# Mutations in a nanobody modelled against an acyl carrier protein

The target was the acyl carrier protein from Nioella: MSDTNSLIDLSVERLGKFLGRPFTEAELDKPYDELGADSMDMVVLAFELEKHLGQRIEPELFLQHPTIRLALDDLNTR

The starting binder was a nanobody, numbered sequentially rather than by an antibody scheme: QVQLVESGGGLVQAGGSLRLSCAASGFTFGHRIMAWYRQAPGKEREWVAAIDTITDKTRYADSVKGRFTISRDNAKNTVYLQMNSLKPEDTAVYYCNVVEMIGPTSLQNYWGQGTQVTVSA

Predicted complex (target, then binder):
């Protein structure tokens, strides 16, 4: 169903767009607020991933994890 | 005790306009992200637009950019979706969604009952 590389690629692409700068996979291990992202960006990322996966994702997913990668890991174990 | 009530749906011809409202009550005040989703029969639900109720920052799905505008009236605790240049593809039940910080470690997610929008050719 979900593909870890696909989730990572989409997240990196969308965060780059939200932040207006290139976003790297390594930055998935940083807290989102240290990246210049805000709560809106993280809720919108959850919306985008739900659409891509066709799988229910709570809008607050990324706000409930210390880093983006931990939230993506949670999705992969579902 | 939190309540979200959508209204403003209806039947409209393609090219027409509608304004949806989502009236919110029962919140303790805090930072909220309010959003509109839609779901057509037999399809996955789709987010449409979102607004941060403190900063008024907005974002839109690509399929609605330039046609839909999300806005708010804090005095009425209401969020609006102005839908212009409607297409049959916009036909769906539209849902209001709120993500709210309730406390330092607690987030809550609330949904309204939905309002039907039907766009005829």
């Amino acid at each position: 169903m979900s593909d870890t590389n696909s989730l990572i690629d989409l997240s990196v692409e969308r965060l780059g767009k939200f932040l207006g700068r290139p976003f790297t996979e390594a930055e998935l291990d940083k807290p989102y607020d240290e990246l210049g992202a805000d709560s809106m960006d993280m809720v919108v990322l959850a919306f985008e991933l739900e659409k891509h996966l066709g799988q229910r994702i709570e809008p607050e997913l990324f706000l409930q994890h210390p880093t983006i990668r931990l939230a993506l890991d949670d999705l992969n174990t579902r | 005790q939190v309540q979200l009530v959508e209204s403003g749906g209806g039947l409209v011809q393609a090219g027409g306009s509608l304004r949806l409202s989502c009236a919110a009550s029962g919140f303790t005040f805090g930072h909220r992200i309010m959003a509109w989703y839609r779901q057509a029969p037999g399809k996955e639900r789709e987010w449409v637009a979102a607004i941060d109720t403190i900063t008024d920052k907005t974002r839109y799905a690509d399929s609605v950019k330039g046609r839909f505008t999300i806005s708010r009236d804090n005095a009425k605790n209401t969020v609006y979706l102005q839908m212009n240049s409607l297409k049959p593809e916009d036909t769906a039940v539209y849902y209001c969604n709120v993500v709210e910080m309730i406390g330092p470690t607690s987030l809550q997610n609330y949904w309204g009952q939905g309002t039907q929008v039907t766009v005829s050719a």

Computation, not experiment, underlies every structure and every effect on binding reported here.

Round 1. Binding to the target was examined for the V99->L variant, and the predicted result was a gain over the starting design. In the binder's CDR3, valine had touched only the target's P59, whereas the longer leucine also reached F47, plausibly bridging the two nonpolar rings. Elsewhere, binder D52 came against target M40, binder T105 met target L63, and binder R59 formed a hydrogen bond to the backbone of target F18. The binder's R45 lost its contacts, including a salt bridge to target E50. The variant became the current lead.

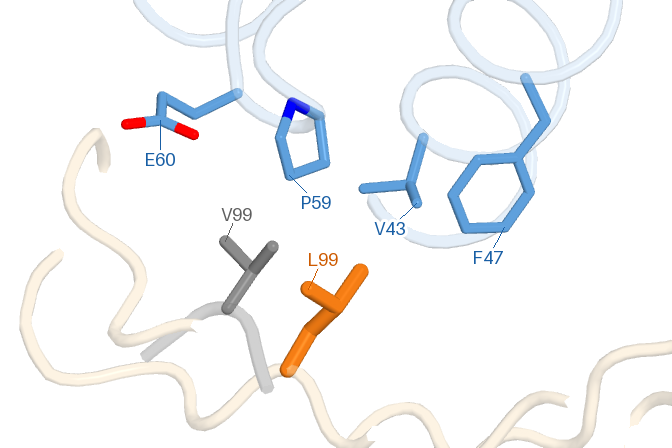
V99->L is shown with the old side chain in gray, the new one in orange, and target residues V43, F47, P59 and E60 in blue. Dashes in these pictures mark polar contacts in a single prediction; a bond that most other predictions lack is treated as absent in the text.

Round 2. Following A50->F in CDR2, the complex showed impaired binding in the prediction. Alanine had only grazed the target's M40 and F47, and with phenylalanine the binder could not be placed reliably. The light contact may have suggested spare room, but there was probably too little for an aromatic ring. The mutation was dropped.

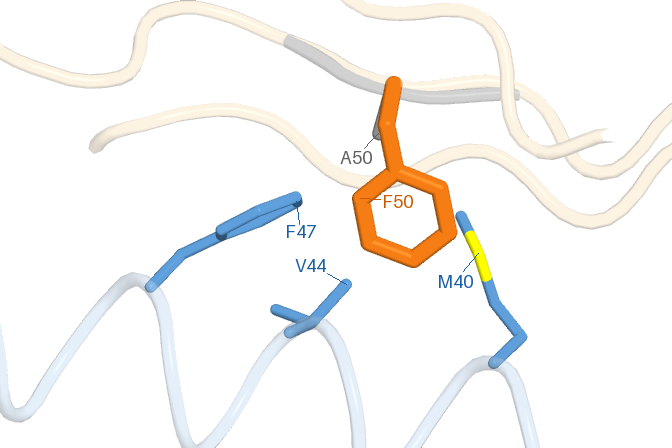
A50->F is laid onto the earlier design's pose, beside target M40, V44 and F47.

Round 3. The CDR3 mutation L107->K was predicted to be roughly affinity-neutral. Leucine had rested on the target's P59 and E60, while lysine lay against L63 and made no salt bridge to E60. Binder R45 regained its salt bridge to target E50 and binder I33 reached target S39, but binder E46 lost its salt bridge to target K51, and the L99 and D52 contacts from round 1 lapsed. Gains and losses apparently cancelled, and the current lead kept its leucine.

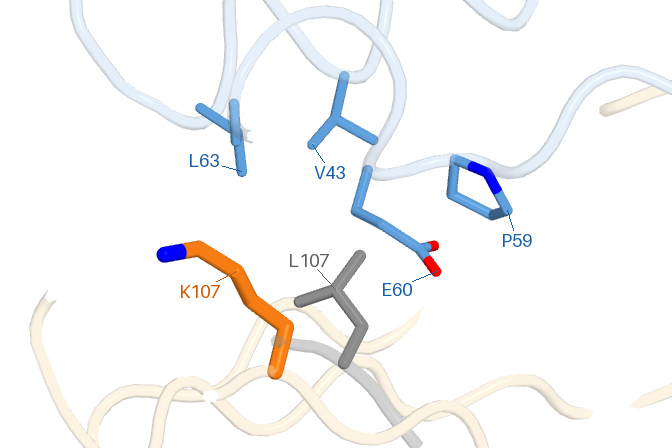
L107->K is shown with target V43, P59, E60 and L63.

Round 4. When D52->R was examined in CDR2, the computed result was a loss of binding relative to the current lead. Like aspartate, arginine lay against the target's M40, and it added a hydrogen bond to S39. The contacts therefore did not explain the loss, although confining a long, flexible side chain can cost more than a hydrogen bond repays. Aspartate was retained.

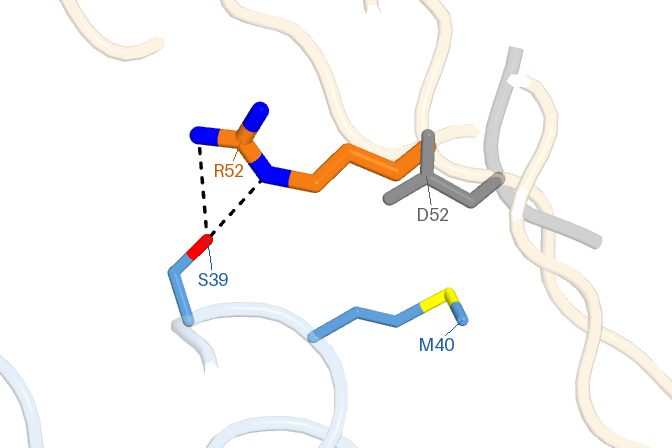
D52->R is shown with target S39 and M40.

Round 5. Following D52->G, the modelled complex showed severely impaired binding. Glycine left no side chain to meet the target's M40, and no dependable binding arrangement emerged. Its extra backbone freedom may also have loosened CDR2. The current lead was unchanged.

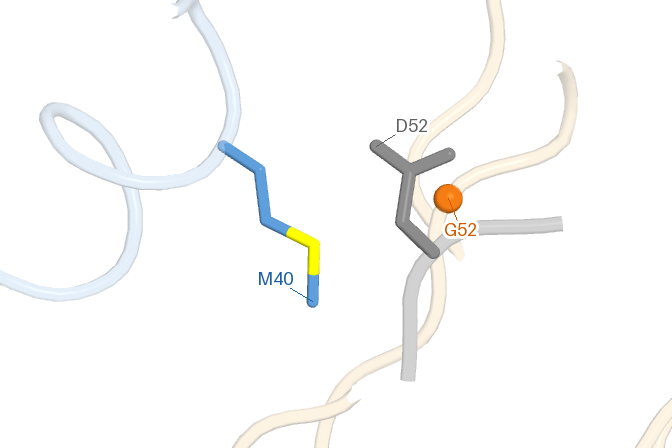
D52->G is shown with target M40.

Round 6. N109->R, in CDR3, was predicted to be affinity-enhancing. Asparagine had scarcely reached the target's P59, whereas arginine lay against it. The methylene groups of arginine can cover a proline ring while leaving the charged tip in water, which may have accounted for the gain. A positive charge might also have suited this acidic target, though no new salt bridge appeared. The mutation joined V99->L in the current lead.

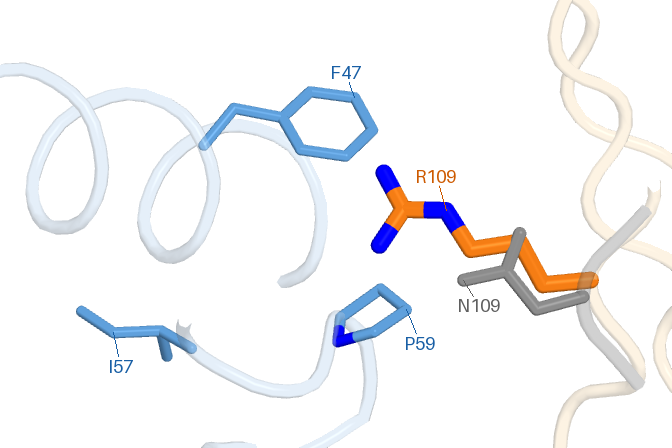
N109->R is shown with target F47, I57 and P59.

Round 7. Binding was next examined for I33->V in CDR1, and the predicted result was a large loss relative to the current lead. Isoleucine had made nonpolar contact with the target's M40 and V43, both on a helix. With valine, shorter by a single carbon, the binder's position became uncertain. That carbon seemed necessary to fill the space against the helix, and isoleucine stayed.

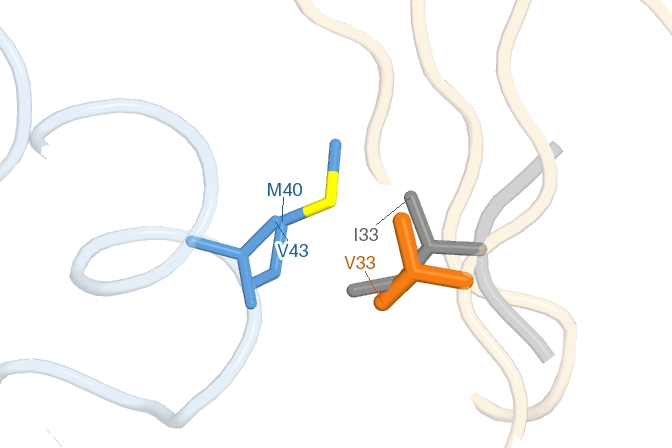
I33->V is shown with target M40 and V43.

Round 8. Following K57->Y in CDR2, the complex showed a steep fall in predicted binding. Lysine had formed salt bridges with the target's D38 and D41, and the tyrosine variant gave no trustworthy model of the complex. An uncharged phenol can donate a hydrogen bond but cannot offset neighbouring carboxylates, so the missing positive charge was the likely cause. Lysine was kept.

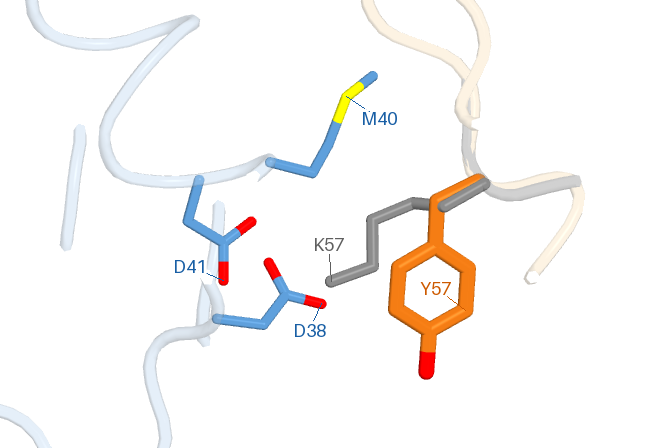
K57->Y is laid onto the earlier design's pose, beside target D38, M40 and D41.

Round 9. The CDR3 mutation T105->M was computed to be strongly affinity-reducing. Threonine had touched the target's L63 and Q64, and its backbone had formed a hydrogen bond to Q64. Methionine still touched Q64 but lost both the L63 contact and the hydrogen bond. The compact, branched threonine may have held the loop in the shape that this bond required. The mutation was not carried forward.

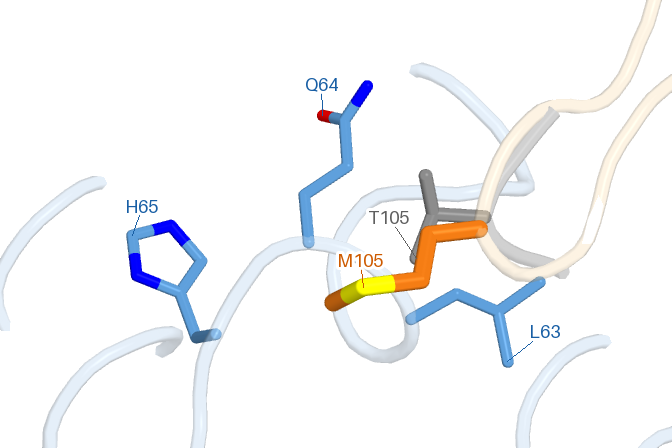
T105->M is shown with target L63, Q64 and H65.

Round 10. For the D52->H variant, the predicted result was a loss of binding relative to the current lead. Histidine preserved aspartate's contact with the target's M40, and the binder's K57 now touched that methionine too. As with arginine, no lost contact accounted for the decline. Aspartate's small size or its charge may have mattered, and it remained in place.

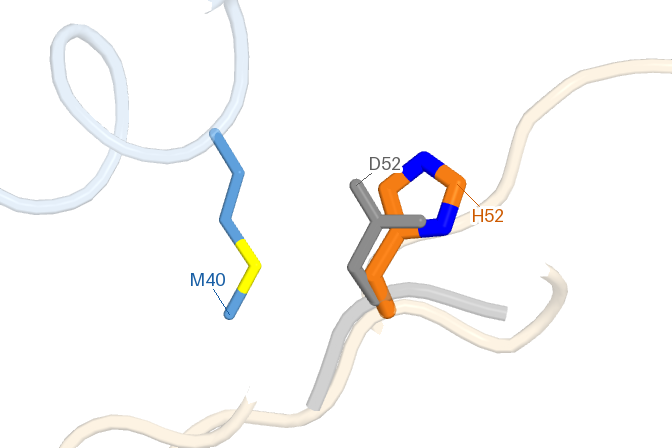
D52->H is shown with target M40.

Round 11. Following D52->V, the complex showed greatly impaired binding in the model. A nonpolar side chain might have seemed a better partner than aspartate for the target's M40, yet the binder could no longer be positioned with confidence. Valine branches close to the backbone and offers no polar group, and either feature could have disturbed CDR2. The variant was set aside.

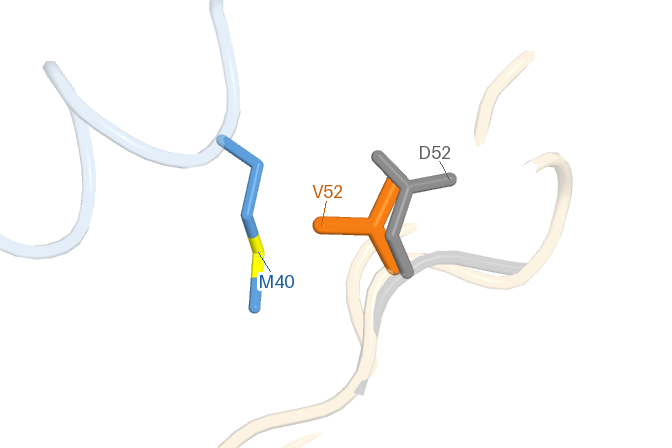
D52->V is laid onto the earlier design's pose, beside target M40.

Round 12. I33->M was predicted to be sharply affinity-reducing. Isoleucine's fit against the target's M40 and V43 gave way to an ill-defined complex, although methionine is also nonpolar and similar in volume. Taken with the valine result, this suggested that the site needed both the size and the branched shape of isoleucine. The current lead stood.

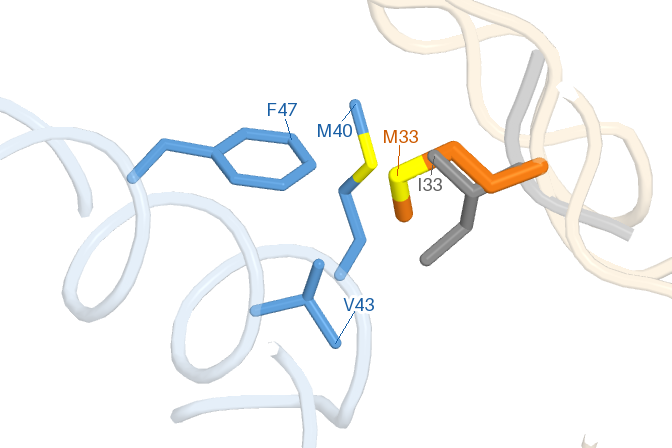
I33->M is laid onto the earlier design's pose, beside target M40, V43 and F47.

Round 13. Binding was examined for the L99->I variant, and the computed result was a large loss relative to the current lead. Isoleucine touched the target's F47 and P59 just as leucine had, so the local contacts gave no explanation. Farther away, binder K57 gained contact with target M40, while binder T105 lost its backbone hydrogen bond to target Q64, as in round 9. Branching next to the backbone, shared by isoleucine and the original valine, may have set CDR3 less favorably. Leucine was retained.

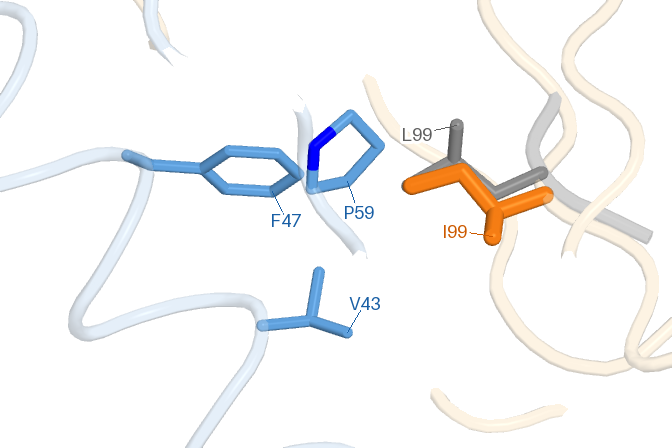
L99->I is shown with target V43, F47 and P59.

Round 14. Following D52->T, predicted binding of the complex was heavily impaired. Aspartate had sat against the target's M40, but threonine yielded no reliable placement of the binder. Since threonine is a polar counterpart of valine, adding a hydroxyl was evidently no remedy. Every replacement tried had removed the carboxylate and done worse, with glycine and the two beta-branched residues faring worst. Aspartate stayed in the current lead.

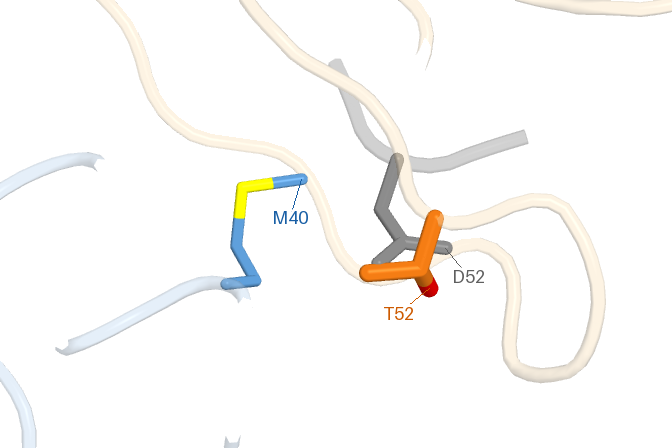
D52->T is shown with target M40.

Round 15. A50->G was computed to be strongly affinity-reducing. Alanine's touch on the target's M40 and F47 had been faint, yet without its methyl group the binding arrangement was unresolved. The methyl may have filled a small gap or steadied the binder's own strand. With both phenylalanine and glycine disfavored, the position appeared to need a small side chain, and alanine was kept.

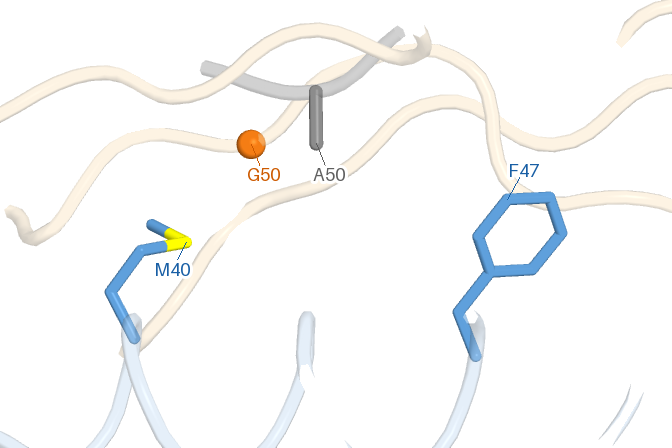
A50->G is shown with target M40 and F47.

Round 16. Binding was examined for M101->F in CDR3, and the predicted result was a gain over the current lead. Methionine had made no persistent contact with the target, whereas phenylalanine settled against its S39 and L63. The binder's K57 also touched target M40, but that had happened in rounds 10 and 13 without any overall gain. The likelier cause was the rigid ring covering additional target surface, and the mutation was adopted.

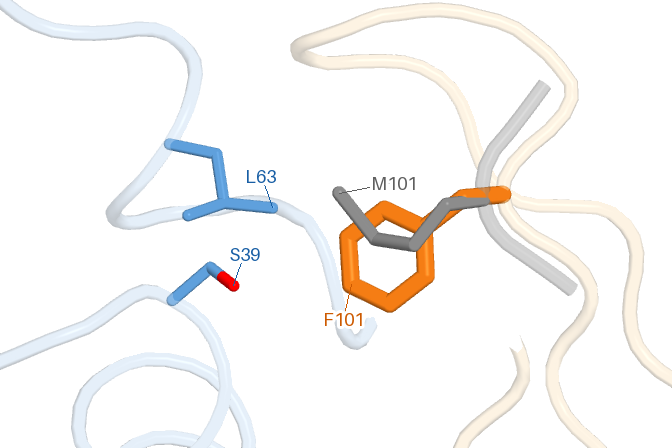
M101->F is shown with target S39 and L63.

The best design overall combined V99->L, N109->R and M101->F, all in CDR3. Its predicted binding was far better than that of the starting design, although confidence in the modelled interface was only moderate. R109 was not among the steady contacts in this last model, which left the reason for its benefit uncertain.

The final sequence was: QVQLVESGGGLVQAGGSLRLSCAASGFTFGHRIMAWYRQAPGKEREWVAAIDTITDKTRYADSVKGRFTISRDNAKNTVYLQMNSLKPEDTAVYYCNVLEFIGPTSLQRYWGQGTQVTVSA

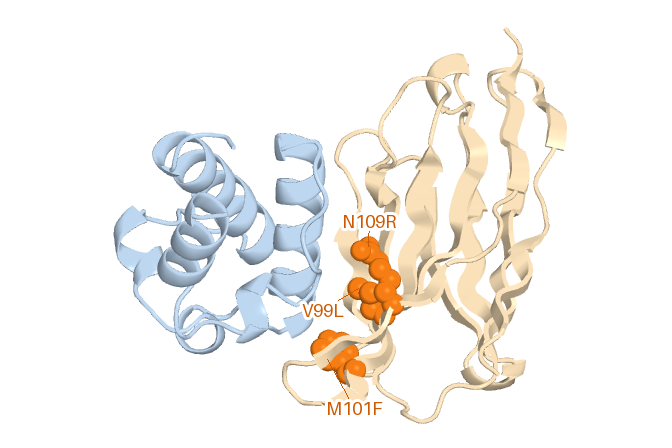
The whole final complex is shown with the target in pale blue, the binder in pale orange, and the side chains that differ from the start as orange spheres.

The predictions favored a binder that closely covered the target's nonpolar M40, V43, V44, F47, P59 and L63. On the binder, this meant isoleucine at 33 against the helix, leucine at 99 spanning target F47 and P59, and phenylalanine at 101 on target S39 and L63. Framework residues Y37 and W47 also lay on target F47, though neither was varied. Alanine at binder position 50 and aspartate at 52 outperformed every replacement tried. Threonine was preferred at 105, with its backbone bond to target Q64, and arginine at 109, while 107 accepted either leucine or lysine.

Around this patch, the models favored complementary charges, above all binder K57 against target D38 and D41. Further salt bridges, untested by mutation, joined binder R59 to target D41, binder E46 to target K51, and binder D62 to target K17. The predictions argued against removing the charge at binder position 57, putting glycine or bulky residues at 50 or 52, beta-branching at 52 or 99, and methionine at 33 or 105. Even conservative changes at 33 and 99 were costly, and the computed gains came from larger side chains at CDR3 positions where contact had been limited or absent.